Fitting a nanobody to L-rhamnose mutarotase

A tryptophan sits in a loop near the end of L-rhamnose mutarotase, part of a greasy patch bordered by charged residues. That patch was the target site for a series of nanobody candidates, each made by mutating the current lead and then compared with it. All structures and binding outcomes here were predicted by computer, not measured.

The target sequence: MSNQDRIYYLTLDLKDDQNLIQLYEEHHKKIWPEITKGIKDSGVLNMQIYRVSTRLFMVMEVDEYFSFEKMEQMDKNNQKVQQWQNLMDQFQQRLPYAQNGEKWVLLQKIFDLKEQ

The starting nanobody: EVQLVESGGGLVQPGGSLRLSCAASGFTFSNYLMYWVRQAPGKGLEWVSEINQNGSTIKYADSVEGRFTISRDNAKNTLYLQMNSLRPEDTAVYYCAKGRFRRFSSDGGSSSRGQGTLVTVSS

The two are predicted to dock like this:
């Protein structure tokens, strides 16, 4: 187990509408195969999304070749990813502190028991 | 307007050293994980190193660990990469970037990386 494993933690909200929340979850039971392939080709090894109420939490583990720029460049050239992101816009709610062009916001670690 | 400006690249012999700088403006620098990527001629982008918002968590690609040191100065809005023991394989355009999960489709003008600085390691 390398000390080079990279895991990112991100958050985002959903619109506060029970029907939209339910449909969002339904879409994630089996996402479009092209989206799965795009995520894996970007160097993402594992990705999980959790929800409480309207708050989402993502855990994303990546390989040594991953960068956010590489993912962005690959997504730019992938029409299915663009269609998926437009679909997700119907359900997702930007956080007030997200910058232009950002939806999921990276969390900062503020405590690690192993560093105590 | 978000701007990241890399500098400090150049031609250096194998075994040499260079220090790259990245001047940031247009965003709250201390709120962002920052990282270096590089692109060798004809190759894709390669992640090199990253440093979290307050500098407490630092990670390196295996290919550079022990030779490169990332750091940041939040008071000066500047990211650094000290590169020692340089090898021909380190030849690339180096970019600094802010860590964000960016929705693609977009705004065109809000770049998450600079224009890069060329490092050439050659005898």
């Amino acid at each position: 187990m390398s000390n080079q494993d990279r895991i990112y933690y991100l958050t985002l909200d959903l619109k506060d509408d029970q029907n939209l929340i339910q449909l969002y979850e339904e879409h994630h039971k089996k996402i479009w195969p092209e989206i799965t392939k795009g995520i894996k080709d970007s160097g993402v090894l594992n990705m999980q999304i959790y929800r409480v109420s309207t708050r989402l939490f993502m855990v994303m583990e990546v390989d040594e070749y991953f960068s956010f720029e590489k993912m962005e460049q690959m997504d730019k050239n992938n029409q299915k990813v663009q269609q998926w992101q437009n679909l997700m816009d119907q359900f997702q709610q930007r956080l007030p502190y997200a910058q232009n062009g950002e939806k999921w916001v990276l969390l900062q670690k503020i405590f690690d028991l192993k560093e105590q | 307007e978000v701007q990241l400006v890399e500098s400090g690249g150049g031609l250096v012999q194998p075994g040499g050293s260079l220090r790259l700088s990245c001047a940031a403006s247009g965003f709250t620098f201390s709120n962002y994980l920052m990282y270096w990527v590089r692109q060798a001629p004809g190759k894709g982008l390669e992640w090199v190193s990253e440093i979290n918002q307050n500098g407490s968590t630092i990670k390196y690609a295996d290919s550079v660990e022990g030779r490169f040191t990332i750091s940041r100065d939040n008071a000066k809005n500047t990211l650094y990469l000290q590169m020692n023991s340089l090898r021909p394989e380190d030849t690339a355009v180096y970019y600094c970037a802010k860590g964000r999960f960016r929705r693609f489709s977009s705004d065109g003008g809000s770049s998450s990386r600079g224009q890069g600085t060329l490092v050439t390691v050659s005898s």

Numbering runs sequentially along each chain, without an antibody scheme. At the start, F101 in the nanobody's third binding loop, CDR3, lay against that tryptophan, target W104, along with target L10, M60, F68 and M71. Around this core, binder E50 formed a salt bridge with target R6, while binder K98 and R113 paired with target E102 and E69, respectively.

The first candidate, F104G in CDR3, was expected to be a far weaker binder. The phenylalanine had rested against target K76 and Q82, with its backbone hydrogen-bonded to target Q85. With glycine, no reliable bound arrangement emerged. Removing the ring and making the loop more flexible may both have contributed.

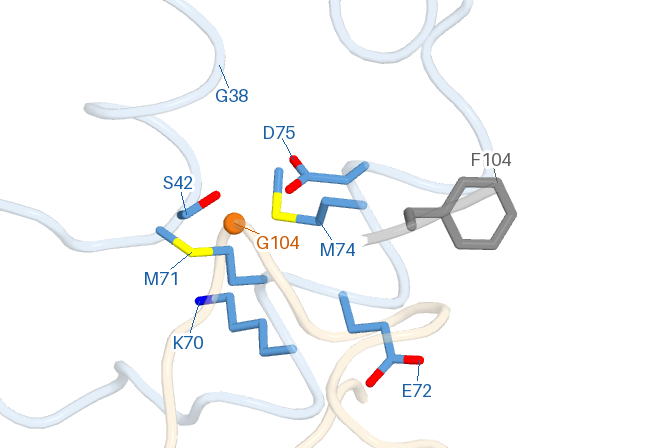
F104G laid onto the earlier pose, with the old side chain gray, the new residue orange and target residues including M71, E72 and D75 blue. Here and below, any dashes link polar atoms that lie close in one sampled model; the text goes by what most predictions agree on, which may be fewer bonds.

Combining K59A in CDR2 with G99K in CDR3 was predicted to impair binding. Binder K59 had hydrogen-bonded to the backbone of target D5, and binder G99 had grazed target F68 and L106. The candidate could not be placed with confidence. A charge beside those oily residues seemed unfavorable, but neither mutation was tested alone.

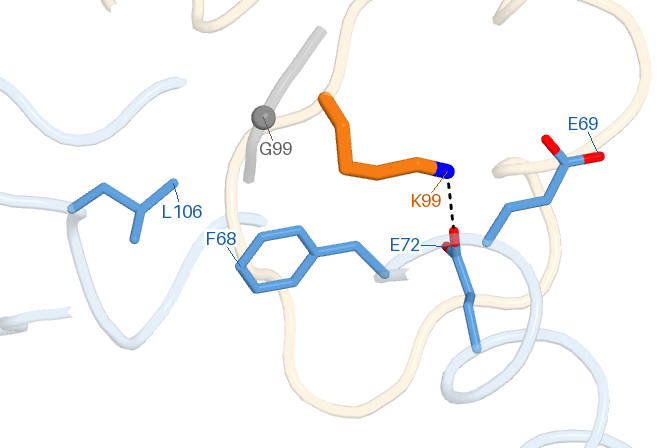
G99K with target F68, E69, E72 and L106.

F104S was predicted to impair binding severely. As with glycine, no dependable pose replaced the one in which the ring met target K76 and Q82. Serine is less flexible than glycine, so the missing bulk looked like the shared problem.

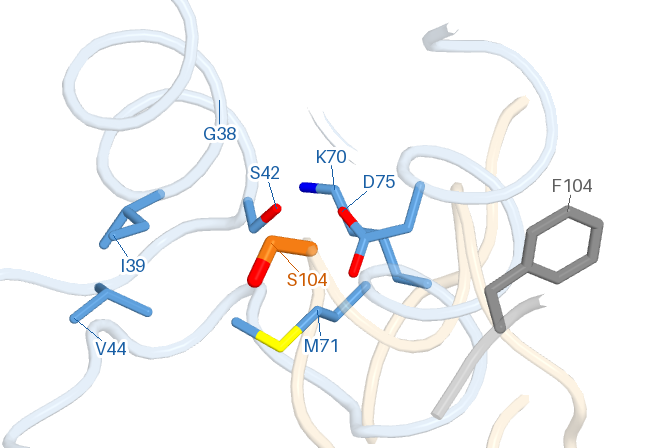
F104S laid onto the earlier pose, near target I39, M71 and D75.

A candidate carrying N54D in CDR2 and G99F in CDR3 was expected to be a stronger binder. The aspartate turned a faint contact with target Q108 into a hydrogen bond, and the new ring settled against target L10, F68 and L106. Binder L33 also gained contact with target L106. Filling hydrophobic space was a plausible explanation, although the credit belonged to the pair. Both mutations were carried forward in the current lead.

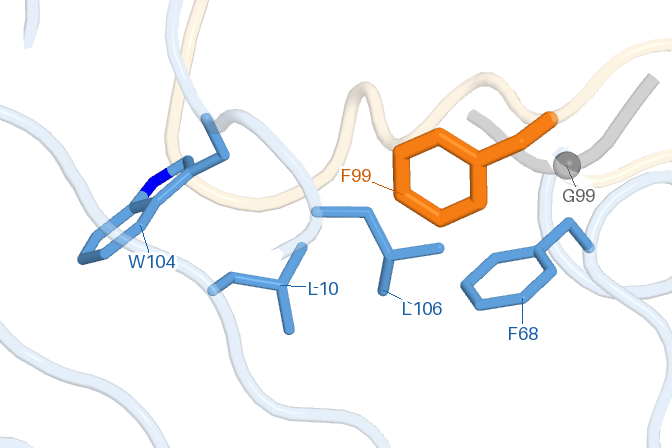
G99F with target L10, F68, W104 and L106.

R102K, in CDR3, left predicted binding about the same. The arginine had made a salt bridge to target E72 and a backbone hydrogen bond to target Q85, whereas lysine only brushed Q85. Those bonds apparently added little in this pose, and the current lead kept its arginine.

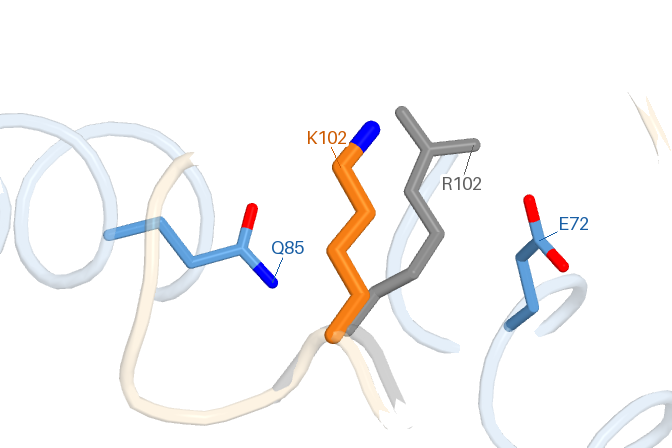
R102K with target E72 and Q85.

With T57H in CDR2 and F104K in CDR3, the nanobody was expected to be a much weaker binder. Binder T57 had hardly reached target K109. Binder F104, in the current lead's model, lay among target I35, I39, M47, M58 and W84, hydrophobic company that would probably suit lysine poorly. The candidate had no trustworthy pose, and the histidine's share remained unknown.

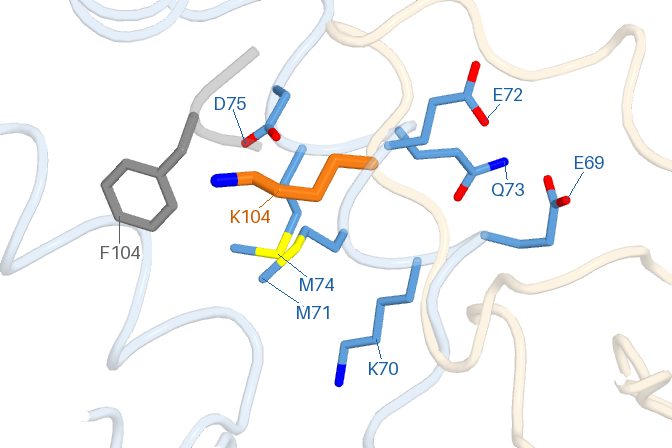
F104K laid onto the earlier pose, near target E69 through D75.

F104Y was predicted to improve binding greatly. The pose shifted, and the ring left its hydrophobic neighbors to lie against target R94, G101, E102 and K103. The tyrosine hydrogen-bonded to the backbone of target R94, while its own backbone paired with that of target G101. Its hydroxyl plausibly supplied an anchor that phenylalanine could not.

Elsewhere, binder F101 gained a backbone hydrogen bond with target W104, and binder G26 and Y32 bonded to target Q99. Binder R102 exchanged its salt bridge with target E72 for one with D75. This candidate became the current lead.

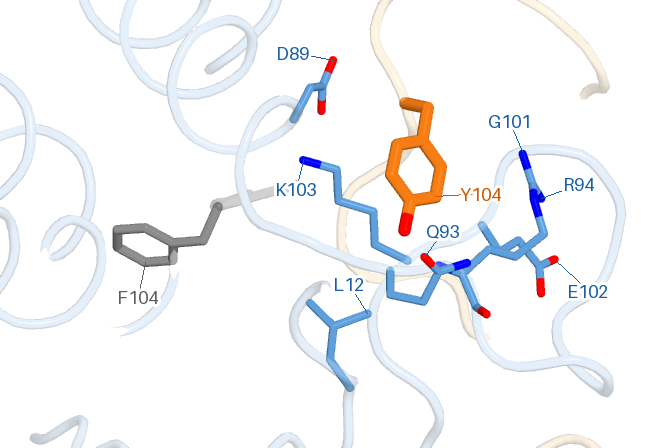
F104Y with the old binder laid onto the new pose, near target R94, G101, E102 and K103.

Predicted binding was essentially unchanged by D54T in CDR2. Threonine gave up the hydrogen bond to target Q108 and kept only a glancing contact, suggesting that this bond was dispensable. The aspartate stayed.

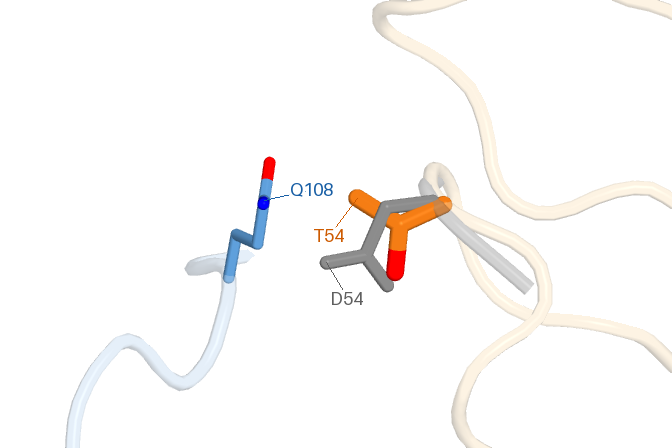
D54T with target Q108.

Together, the CDR3 mutations F101L and R102S were predicted to impair binding sharply. Leucine still met target F68 and W104 but no longer packed against L10, M58, M60 or M71. Serine lost the arginine's salt bridge to target D75 and its backbone pairing with target K103, and the pose moved. Either a less well filled core or the missing charge could have been responsible.

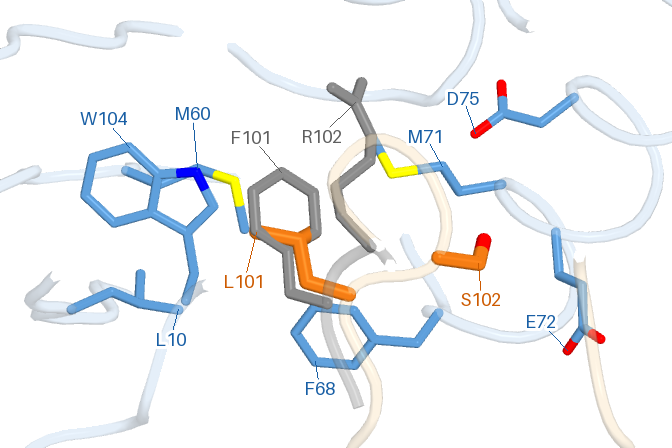
F101L and R102S with target residues including L10, F68, D75 and W104.

The single CDR3 mutation S105G was expected to give a far weaker binder. Serine had hydrogen-bonded to N86 and D89 on a target helix, while glycine merely skimmed target Q85 in a shifted pose. Binder G26 and Y32 also lost their bonds to target Q99, so this small polar residue seemed to help position the whole nanobody.

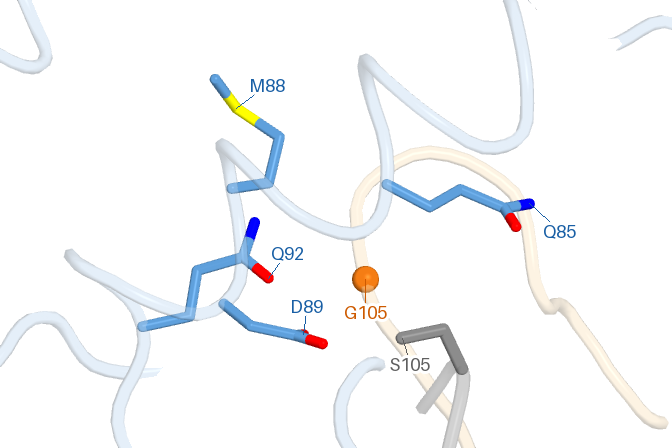
S105G with the old binder laid onto the new pose, near target Q85, M88, D89 and Q92.

L33V in CDR1, paired with R102Y, was predicted to impair binding. Valine preserved the contact with target L106. Tyrosine kept the backbone pairing with target K103 but lost the salt bridge to D75 and the packing against W104. The contacts pointed toward binder position 102, without clearing the valine.

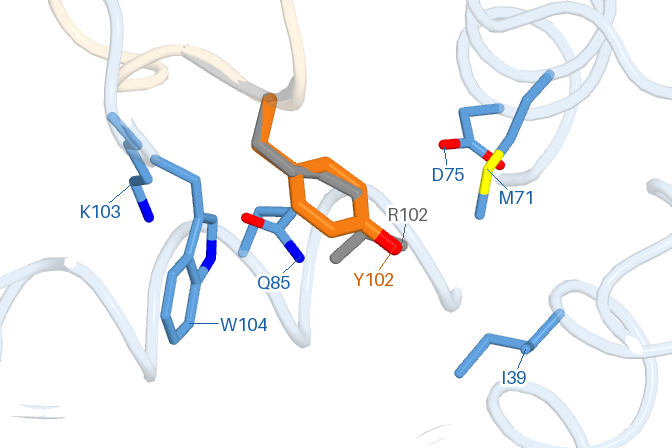
R102Y with target residues including D75, Q85, K103 and W104.

A much weaker binder was expected from E50D in CDR2 plus S112N in CDR3. Binder E50 had bridged to target R6 and hydrogen-bonded to target Y8, while binder S112 had bonded to target E69. No convincing pose remained. Aspartate keeps the charge but is one carbon shorter and may have fallen short of its partners, though the larger asparagine could also have interfered.

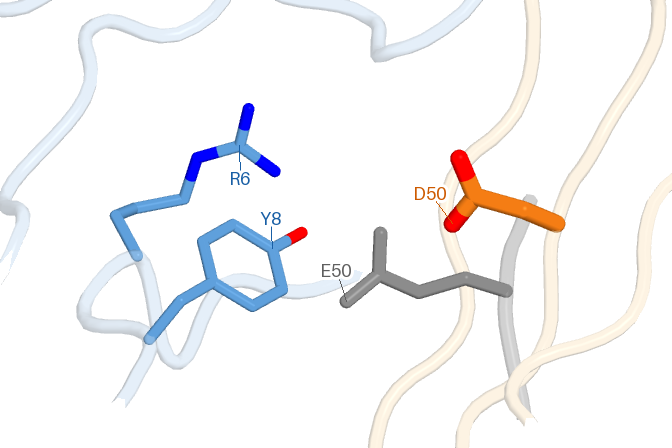
E50D with target R6 and Y8.

Y35K in CDR1, together with the reversion D54N, was predicted to impair binding heavily. The tyrosine had leaned on target E69 and bonded to its backbone, and the aspartate had bonded to target Q108. The candidate's placement was uncertain. Since binder position 54 had tolerated threonine, the lost tyrosine was the likelier cause, despite lysine's potential attraction to E69.

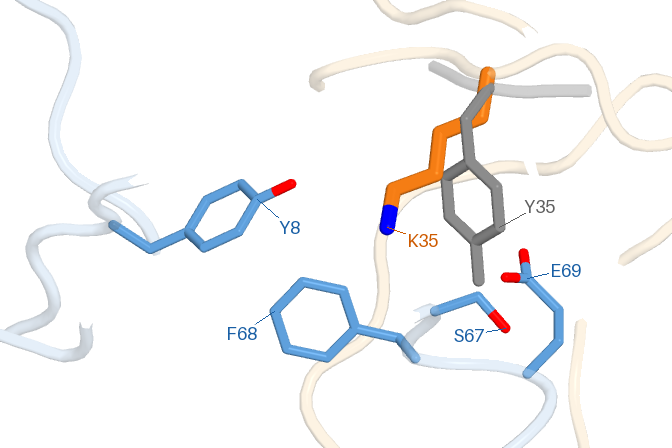
Y35K with target Y8, S67, F68 and E69.

The CDR3 pair R102W and R103A was expected to make a weaker binder. Tryptophan reached target I39, M47 and M71 and hydrogen-bonded to D75, but the salt bridge was gone, as was binder F101's backbone bond to target W104. Binder position 103 made only slight contact before and after. The extra hydrophobic packing apparently did not cover the losses.

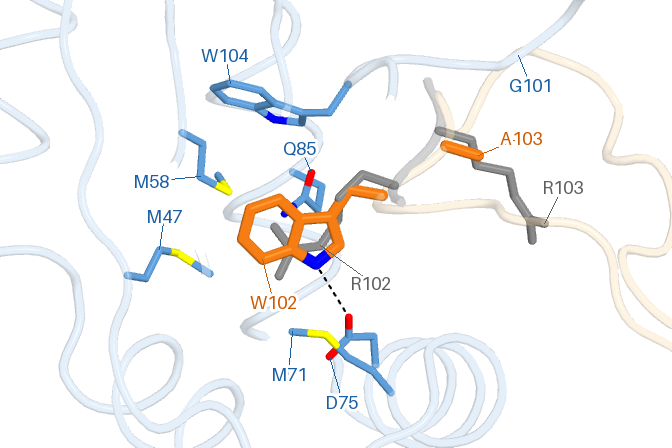
R102W and R103A with target residues including M47, M71, D75 and W104.

At the same positions, R102F and R103G were predicted to impair binding greatly. Phenylalanine packed only against target Q85, losing the arginine's links to target D75, K103 and W104. Glycine, like the arginine it replaced, scarcely met the target, but it may have loosened the loop.

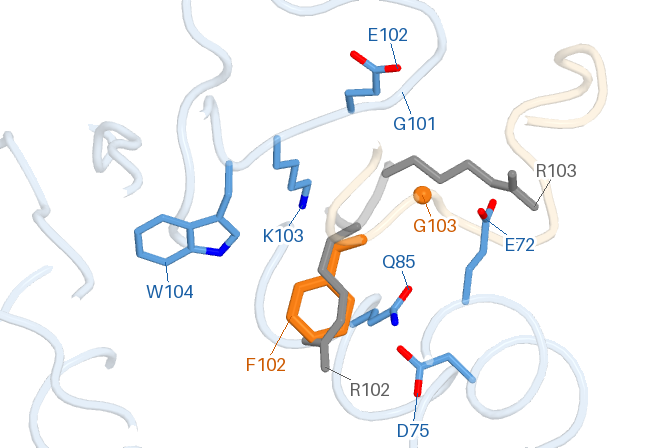
R102F and R103G with target residues including D75, Q85, K103 and W104.

K59Q, in CDR2, made no appreciable difference to predicted binding. Glutamine traded the hydrogen bond to the backbone of target D5 for packing against target R6. The position evidently did not require a positive charge, though the current lead retained its lysine.

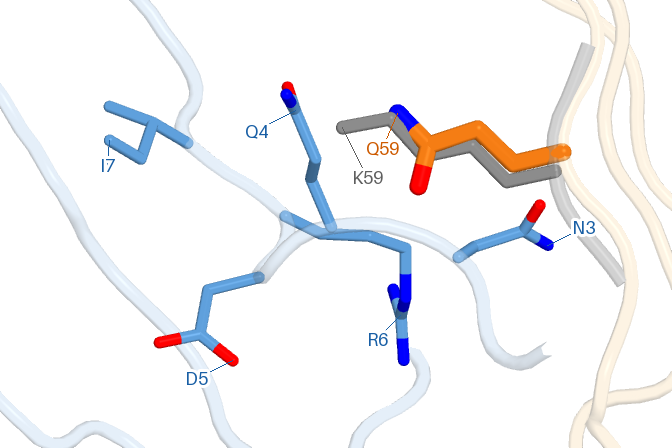
K59Q with target N3 through I7.

The candidate combining Y35I and K59V was expected to be a far weaker binder. Neither new side chain could reproduce the hydrogen bonds to the backbones of target E69 and D5, and the complex could not be modelled reliably. The tolerance of K59Q cast more suspicion on losing the tyrosine, although branched valine might behave differently from glutamine.

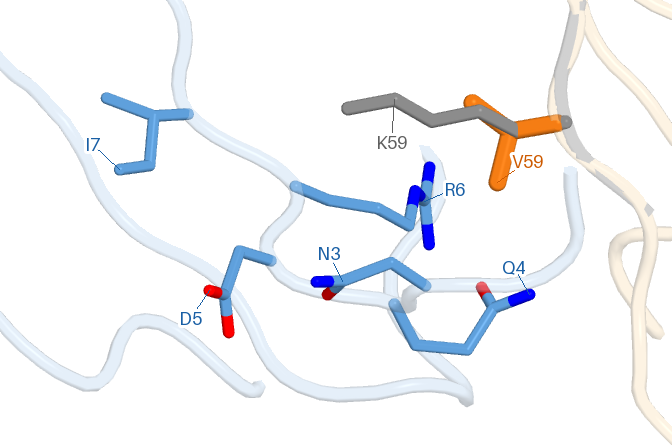
K59V laid onto the earlier pose, near target Q4, D5 and R6.

F27L in CDR1 and R102H in CDR3 were together predicted to impair binding severely. Binder position 27 lost only a marginal contact with target Q99. Histidine lay against target M71, E72 and D75, offering D75 a hydrogen bond in place of a salt bridge, and the backbone pairing with target K103 disappeared. Being shorter and mostly neutral, it was probably a poor substitute here.

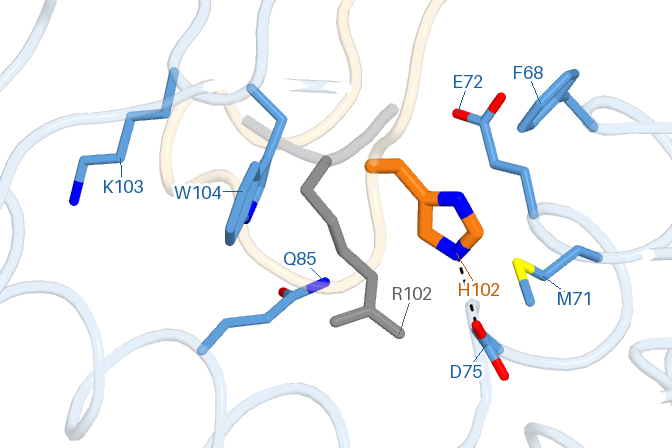
R102H with target residues including M71, E72, D75 and Q85.

R100Y, in CDR3, was expected to yield a weaker binder. Tyrosine preserved the packing against target E102 and also lay against target E72, but the salt bridge to E72 became a hydrogen bond. Between these acidic residues, a positive charge seemed the better fit.

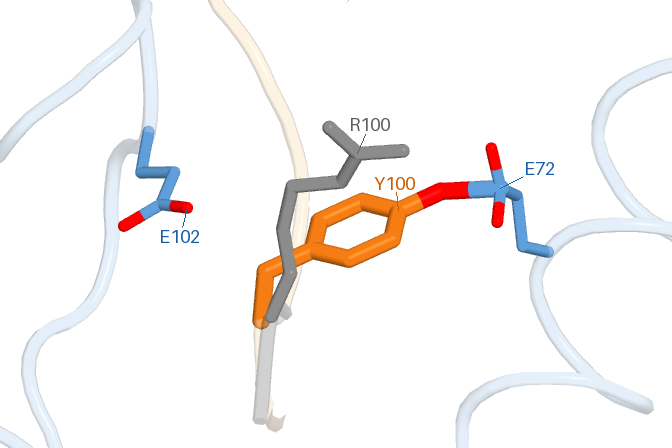
R100Y with target E72 and E102.

The best design overall carried N54D, G99F and F104Y. It was expected to be a far stronger binder than the start, with moderate confidence in its modelled interface.

Its sequence: EVQLVESGGGLVQPGGSLRLSCAASGFTFSNYLMYWVRQAPGKGLEWVSEINQDGSTIKYADSVEGRFTISRDNAKNTLYLQMNSLRPEDTAVYYCAKFRFRRYSSDGGSSSRGQGTLVTVSS

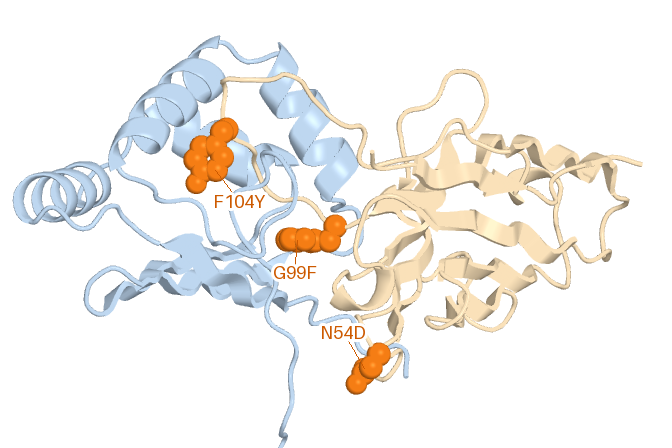
The final complex, with the target pale blue, the binder pale orange and the side chains changed by N54D, G99F and F104Y as orange spheres.

The predictions favored a CDR3 that covered the target's hydrophobic patch with aromatic rings and fastened its edges with polar bonds. Binder F99 and F101 supplied the rings against target L10, F68, W104 and L106, although both positions were varied only in paired mutations. The clearest single-mutation evidence supported tyrosine at binder position 104, reaching the backbone of target R94, and serine at 105, bonding to target N86 and D89.

Around that core, the models preferred arginines at binder positions 100 and 102, facing target E72 and D75, though lysine at 102 was tolerated in an earlier pose. Paired mutations also argued for keeping binder Y35 against target E69, and the full reach of binder E50 toward target R6 and Y8. Binder positions 54 and 59 each accepted another polar residue. The changes to avoid, by these predictions, were removing the ring at binder position 104 or the hydroxyl at 105, shrinking the aromatic core, and putting neutral side chains where the arginines met the target's acids.